# Reading the interface of a minibinder for NhaX

The target is the stress response protein NhaX, from Pectinidae.

Target sequence: MVVLICMDGSKHSDYALKYYRDHIHQQSNRVYVVHCAHYHTEHWQTFSMTPADSAVLQSMIDKDIERISKVVTHLKATIDDLQLTAEIIKVHGNPGHALVEKSKTIGASMIVVGSRGVGTVRRTFLGSVSDYLVHHAHMPVLVCKHPQDI

Starting minibinder: MRRRGRRRVEVVILAPGADDLAEAIELLREALRVLRDRARGYRVEFRGGRTIFRLTYEVDPESEEDRRVYRMLRELEERNRRLARRR

Backbone model:
Amino acid sequence: MVVLICMDGSKHSDYALKYYRDHIHQQSNRVYVVHCAHYHTEHWQTFSMTPADSAVLQSMIDKDIERISKVVTHLKATIDDLQLTAEIIKVHGNPGHALVEKSKTIGASMIVVGSRGVGTVRRTFLGSVSDYLVHHAHMPVLVCKHPQDI
Amino acid sequence: MRRRGRRRVEVVILAPGADDLAEAIELLREALRVLRDRARGYRVEFRGGRTIFRLTYEVDPESEEDRRVYRMLRELEERNRRLARRR
């Protein structure tokens, strides 16, 4: 079957991948690790710029590029450590929407996601991405709770 | 020294789909480096899965340095067009 694994570089998404590998994975499965690579393009200044604004914009772009590169490097290392064969795909935009759209495009039979991600507030049961997927995905969603969240 | 001769020009960078966004952002970053303090506006637009970056800038057609900047950005747009066609 085709499996989409949502990863954002957090301990929660790493746990979700490990849980999938340890309990669900079969050699015949085709695994896609999908990261919603968020460039904060909507937060960058628009319309009118001074020279100082140009330097700020360039700095914000550089920070986003570096942040995403670090996440991708982490994902590659995690996949290799688990001895998985997986394709890494980057998507853009709103994470929940982009992940649902990608799951349809690749014909995923299952989505695997951590219950929380980067920046999730501890007092909620599910992070915004996992909550969105549970309500809107067109296929089964496995939500993996990290032991520290229990 | 002719202020009336300064032109306001736009460089447009297209990411046709999500998989093209990283490369388009590298082109945007390159364009900003070339422009330095000439940039005057920035817009981003999301349409039908596409991402469109628009940078507005000013050049003096009588300035050799500004003509070089214009040529560099035209070449950058051509590189982007070739990428968009490969999709």
């Amino acid at each position: 079957m085709v499996v989409l694994i949502c990863m954002d570089g957090s301990k929660h998404s790493d746990y979700a991948l490990k849980y999938y590998r340890d309990h669900i994975h079969q050699q015949s499965n085709r695994v896609y690790v999908v990261h919603c690579a968020h460039y904060h393009t909507e937060h960058w200044q628009t319309f009118s710029m001074t020279p100082a604004d140009s330097a700020v914009l360039q700095s914000m772009i550089d920070k986003d590029i570096e942040r995403i590169s670090k996440v991708v490097t982490h994902l590659k290392a995690t996949i290799d450590d688990l001895q998985l064969t997986a394709e890494i795909i980057k998507v853009h935009g709103n994470p929940g929407h982009a992940l649902v759209e990608k799951s349809k495009t690749i014909g995923a039979s299952m989505i695997v996601v951590g219950s929380r991600g980067v920046g999730t507030v501890r007092r909620t049961f599910l992070g915004s991405v996992s909550d969105y997927l549970v309500h809107h995905a067109h296929m089964p969603v496995l939500v993996c709770k990290h032991p520290q969240d229990i | 020294m002719r202020r009336r001769g300064r032109r306001r020009v736009e460089v447009v960078i297209l990411a046709p789909g999500a998989d093209d966004l990283a490369e388009a952002i590298e082109l945007l970053r390159e364009a900003l480096r070339v422009l330095r303090d000439r940039a005057r506006g920035y817009r981003v637009e999301f349409r039908g899965g596409r991402t469109i970056f628009r940078l507005t800038y000013e050049v003096d057609p009588e300035s050799e340095e500004d003509r070089r900047v214009y040529r560099m950005l035209r070449e950058l747009e051509e590189r982007n067009r070739r990428l968009a066609r490969r999709r």

All structures and changes in binding described here are computed predictions, and none has been checked by experiment.

## The first helix and the strands

What does R29H+R40F+Y42S do to the binder's first helix and second strand? It is predicted to weaken binding greatly, so the starting design remains the incumbent, the best so far. Binder R29 forms a salt bridge with target D62, R40 pairs its backbone with target M49, and Y42 rests against target W44 and L57. Losing a charge pair and an aromatic ring could both matter, but the variant cannot be placed reliably on the target.

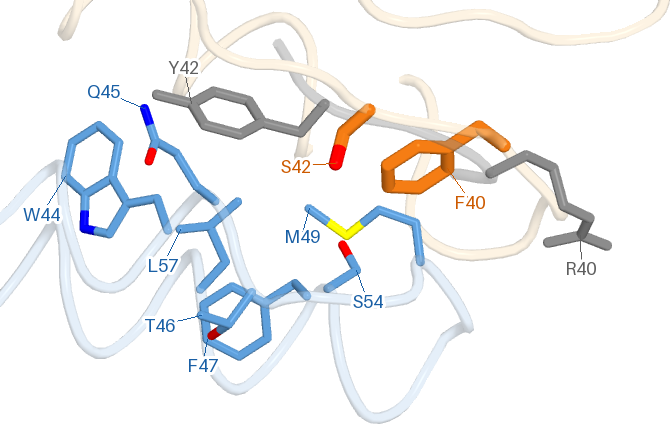
Y42S+R40F, with old side chains in gray, new ones in orange, and target residues including W44, M49 and L57 in blue. Dashes in these pictures mark polar contacts in a single prediction; the text goes by what most predictions agree on, which may be fewer bonds.

How does D37S+T51S+F53L fare in a loop and the third strand? Predicted affinity is lower, and the incumbent stays. Binder D37 lies against target P51 and F53 against target T41, while binder T51 has no steady partner. Smaller side chains may cover these spots less well, though their new positions are uncertain.

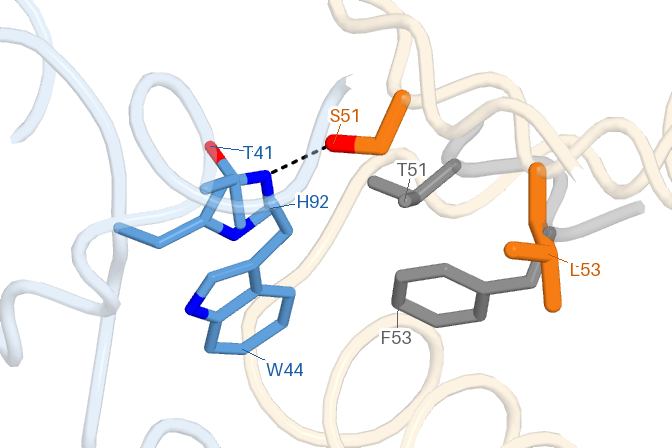
T51S+F53L, shown with target T41, W44 and H92.

What about L28I+R36E+R40A? This set is expected to hurt and is dropped. Binder L28 meets target W44 and I61 from the first helix, where isoleucine's branch near the backbone may fit less well. Binder R36 and R40 make backbone hydrogen bonds to target S54 and M49, which other residues could in principle keep. Without a dependable model of the complex, the cause stays open.

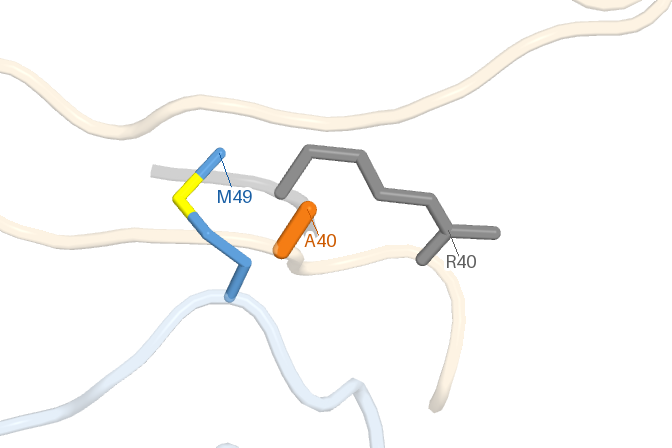
R40A beside target M49.

Does D19N+L21V+F53R help or hurt? It is expected to hurt badly and is set aside. In the incumbent, loop residue D19 grazes target K102, L21 sits against target Y39 and H92, and F53 covers target T41. Shortening one hydrophobic side chain and replacing another with a charge plausibly spoils that packing, although no clear bound arrangement emerges.

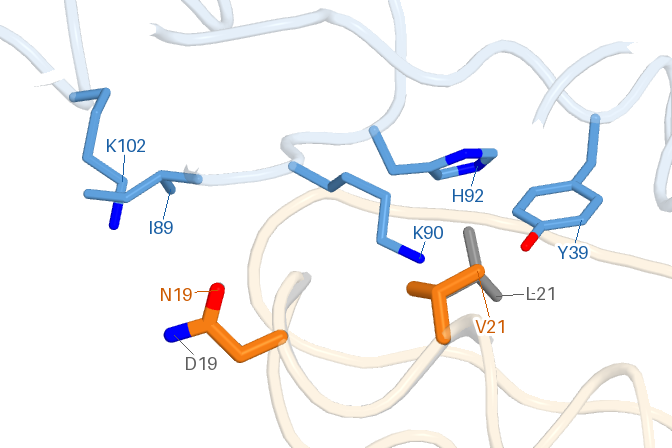
D19N+L21V overlaid on the incumbent's pose, near target Y39, H92 and K102.

What follows from L28Q+F53L? Predicted affinity is far lower, and the incumbent holds. The variant's placement is unresolved, but glutamine would bring a polar amide to the hydrophobic target pair W44 and I61. F53L appears in an earlier round with a smaller loss, which casts suspicion on L28Q without isolating it.

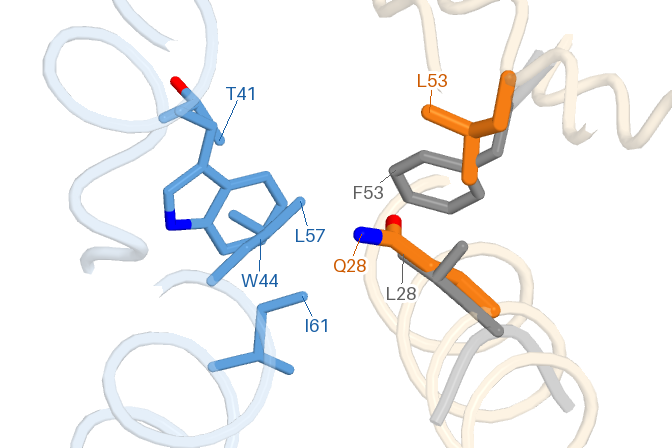
L28Q+F53L with target T41, W44, L57 and I61.

How does the binder respond to I25W+G41E+Y42L? The combination is predicted to weaken binding sharply and is discarded. Binder I25 nestles among target Y39, W44 and I65, where tryptophan may be too bulky. On the second strand, G41E adds a charge near target F47 and M49, and Y42L removes the ring beside target W44. Any of these could contribute, and the new contacts cannot be read with confidence.

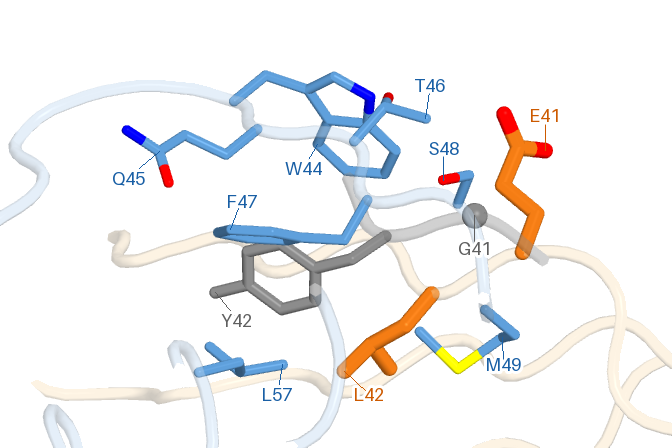
G41E+Y42L near target W44, F47, M49 and L57.

## Where helix meets helix

What happens with L32Q+R33Q, late in the binder's first helix? Predicted affinity is lower, so neither substitution is kept. Binder L32 leans on target L57, while R33 only brushes target Q58. Loss of the hydrophobic pairing between leucines is a likely cause, though the model gives no trustworthy view of the glutamines.

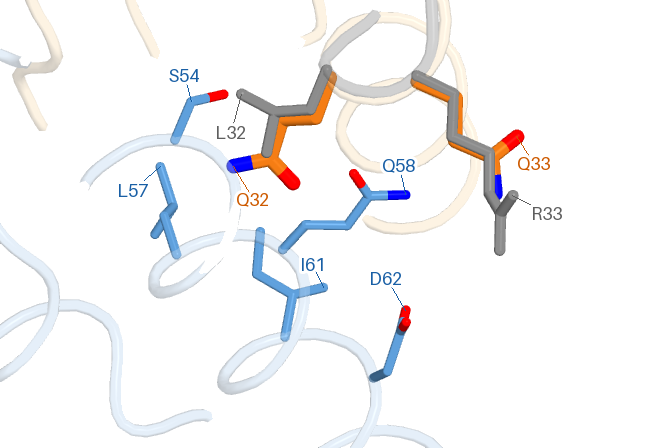
L32Q+R33Q overlaid on the incumbent's pose, with target L57, Q58 and D62.

What does L28M+R29Y+R33K bring to the same helix? Predicted affinity is about the same, and the incumbent stays. The binder shifts: M28 keeps target W44 but loses I61, Y29 reaches target Y39 and W44 and hydrogen bonds to D64, and K33 takes over the salt bridge to target D62. Binder D19 gains contacts with target K102 and T105, while I25 loses target I65 and Y42 loses target L57. Gains and losses appear to cancel.

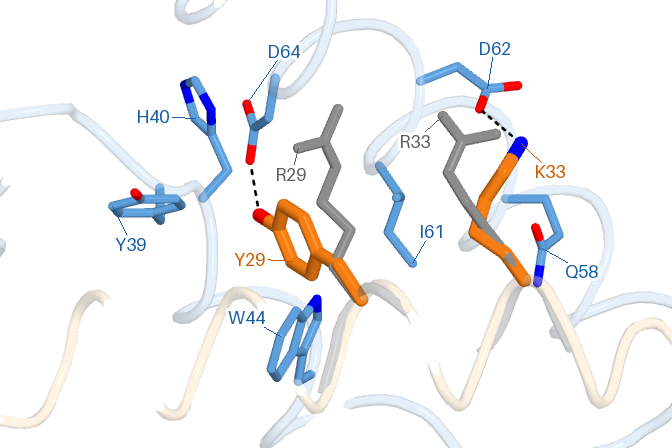
R29Y+R33K near target Y39, W44, D62 and D64, with the old binder laid onto the new pose.

Does R29K+R36S make a difference? It is expected to leave binding essentially unchanged and is not adopted. Binder K29 keeps the salt bridge to target D62 and the contact with I61, but loses I65. Binder S36 retains the backbone hydrogen bond to target S54, suggesting that this link does not need arginine. Binder Y42 also gains a hydrogen bond to the backbone of target T41.

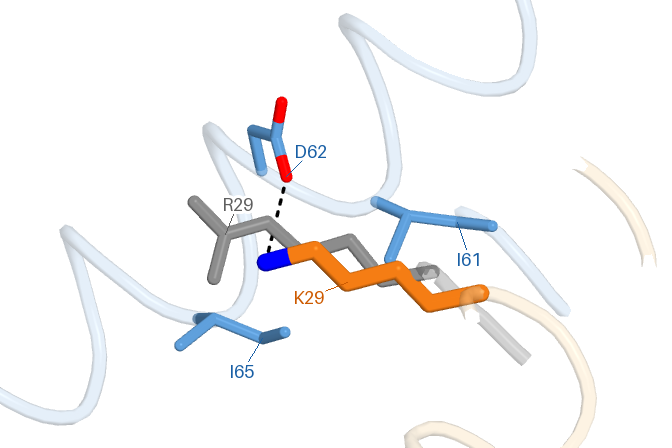
R29K with target I61, D62 and I65.

What does L32Q do alone? It is predicted to weaken binding greatly and is rejected. No reliable complex emerges, but this round isolates the position and suggests that target L57 needs a hydrophobic partner. Glutamine is similar in size to leucine but costly to bury without hydrogen bonds. The contacts do not explain why the loss is milder alongside R33Q.

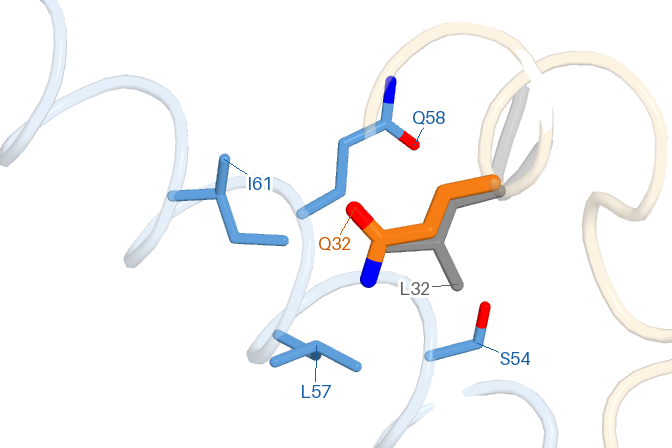
L32Q overlaid on the incumbent's pose, beside target S54, L57, Q58 and I61.

## The binder's loops

How about G5R, near the binder's N terminus? Predicted affinity is about level, and the incumbent is retained. Neither glycine nor arginine makes a lasting target contact from this loop, which probably explains why such different residues behave alike.

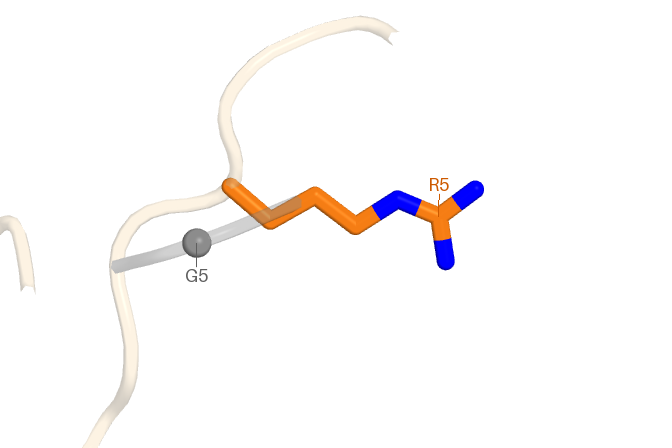
G5R, with no target residue close enough to draw.

And A18N, in the loop before the first helix? It is predicted to strengthen binding, and the variant becomes the incumbent. Alanine simply touches target H92, whereas asparagine also hydrogen bonds to its backbone, a plausible source of the gain. Elsewhere, binder Y42 bonds to the backbone of target T41, and binder V44 and F46 settle against target E42.

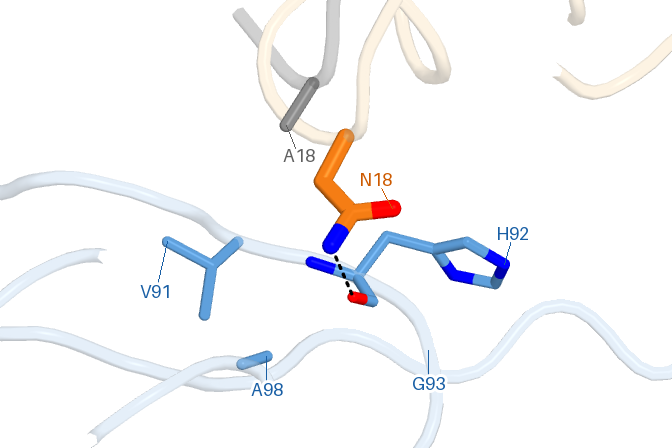
A18N with target V91, H92, G93 and A98.

## Along the helix face and the second strand

With N18 in place, what comes of L21E+R40N+F46N? It is expected to hurt severely and is dropped. Binder L21E puts a charge where leucine meets target Y39 and H92, F46N removes a ring from target E42, and R40N alters the residue paired with target M49. Lost hydrophobic cover may be responsible, but the variant's position is too uncertain to tell.

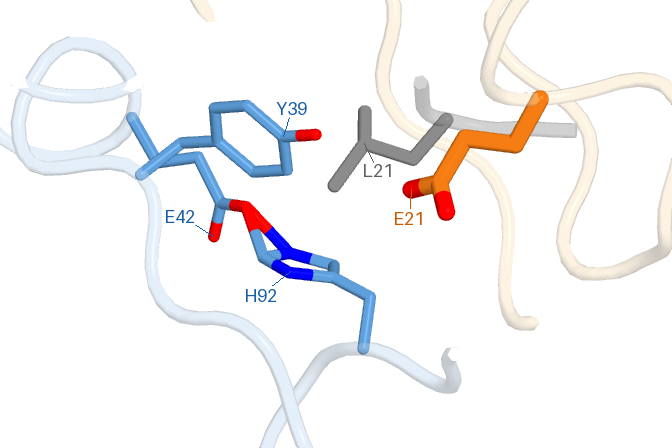
L21E overlaid on the incumbent's pose, near target Y39, E42 and H92.

What is the effect of A22L+L28F in the first helix? Predicted affinity is much lower, leaving the incumbent in place. Binder A22 only skims target Y39 and K90, and L28 fits against target I61. Both substitutions add bulk and may crowd the interface, though there is no firm model to show a clash.

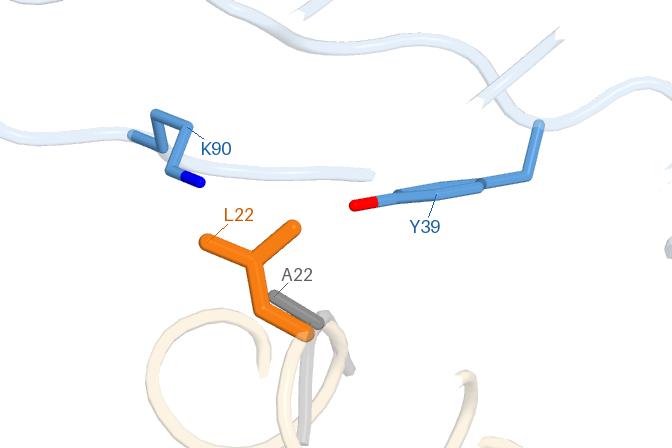
A22L overlaid on the incumbent's pose, with target Y39 and K90.

Where does E26I+L32K+R40I lead? It is predicted to weaken binding by a wide margin and is not kept. Binder E26 lightly touches target I65, L32 lies against target L57 and Q58, and R40 pairs with target M49. The new contacts are unresolved, but L32K is a natural suspect, since glutamine alone is already poorly tolerated there.

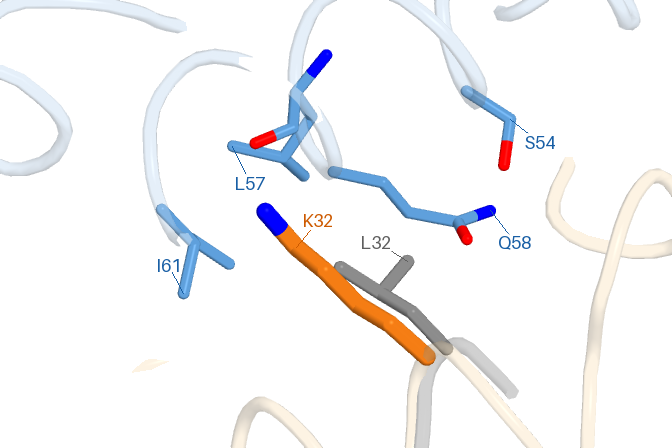
L32K overlaid on the incumbent's pose, near target L57, Q58 and I61.

How does A22G+R29S turn out? It is expected to help, and both substitutions join A18N in the incumbent. Binder S29 gives up arginine's salt bridge and its packing with target I61 and I65, and instead hydrogen bonds to target Q58 and D62. Binder R33 gains a backbone hydrogen bond to target Q58, while G22 still grazes target Y39. Smaller residues may let the helices sit more snugly, but neither substitution can be credited alone.

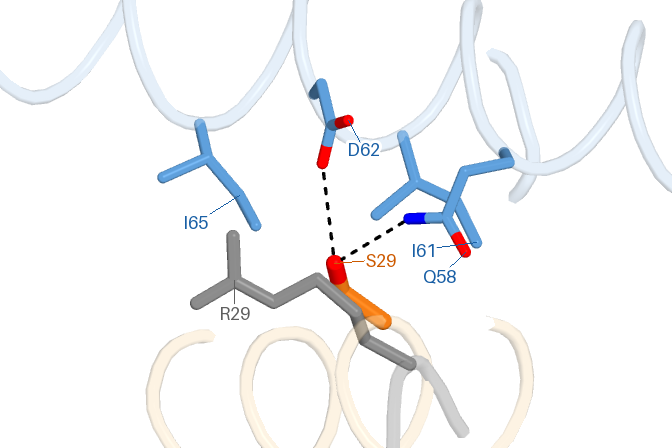
R29S with target Q58, I61, D62 and I65.

What does L21Q+Y42F+V44L do across helix and strand? Predicted affinity is higher, and all three are carried forward. Binder Q21 hydrogen bonds to target H92, giving up leucine's contacts with target Y39 and E42. Binder F42 lacks the hydroxyl that bonds to target T41, but keeps its ring against W44 and L57 and its backbone paired with T46. Binder L44 trades target E42 for T41 and holds on to Q45.

Around them, binder D20 gains a salt bridge to target K90 and I25 regains target W44, while N18 loses target H92 and F46 loses target E42. The benefit may come from this rearrangement as a whole.

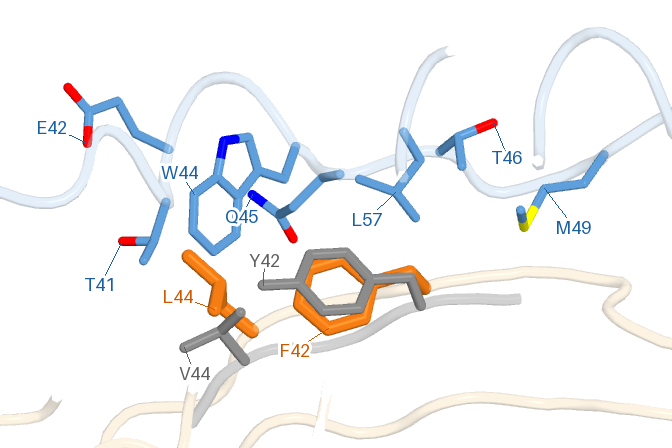
Y42F+V44L with target T41, W44, Q45, T46 and L57.

## The whole interface

The best design carries A18N+L21Q+A22G+R29S+Y42F+V44L. Its predicted affinity is far higher than that of the start, and its interface is modelled with confidence.

Final sequence: MRRRGRRRVEVVILAPGNDDQGEAIELLSEALRVLRDRARGFRLEFRGGRTIFRLTYEVDPESEEDRRVYRMLRELEERNRRLARRR

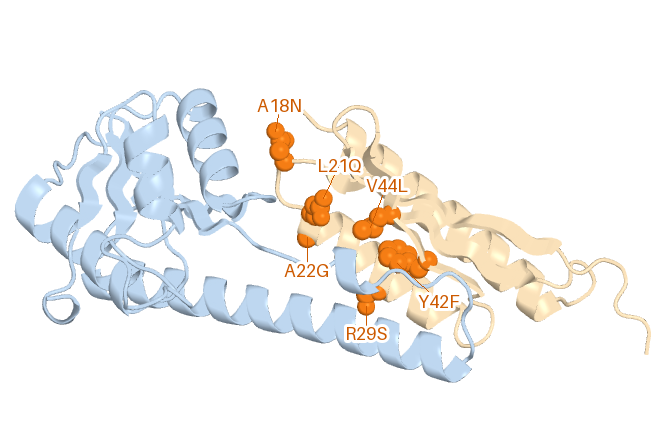
The final complex, with the target in pale blue, the binder in pale orange and side chains that differ from the start as orange spheres.

The predictions favor a helix face of medium-sized hydrophobic residues, binder I25, L28 and L32, against target Y39, W44, L57, I61 and I65. The evidence is most direct for L32. Beside this face, they favor an aromatic ring at binder position 42 against target W44 and L57, hydrophobic residues at 44 and 53 near target T41, and backbone pairing from 40 and 42 to target M49 and T46.

Around that core, they favor polar side chains with specific partners: binder S29 for target Q58 and D62, binder D20 for target K90, and an amide for target H92, supplied first by N18 and later by Q21. A salt bridge from binder position 29 appears dispensable.

The clearest thing to avoid is a polar or charged residue at binder position 32. Large additions of bulk at 22, 25 or 28, polarity at 28, a new charge at 21 or 53, loss of the ring at 42 and replacement of R40 all accompany weaker predicted binding, though only in combinations, so those cautions are less certain.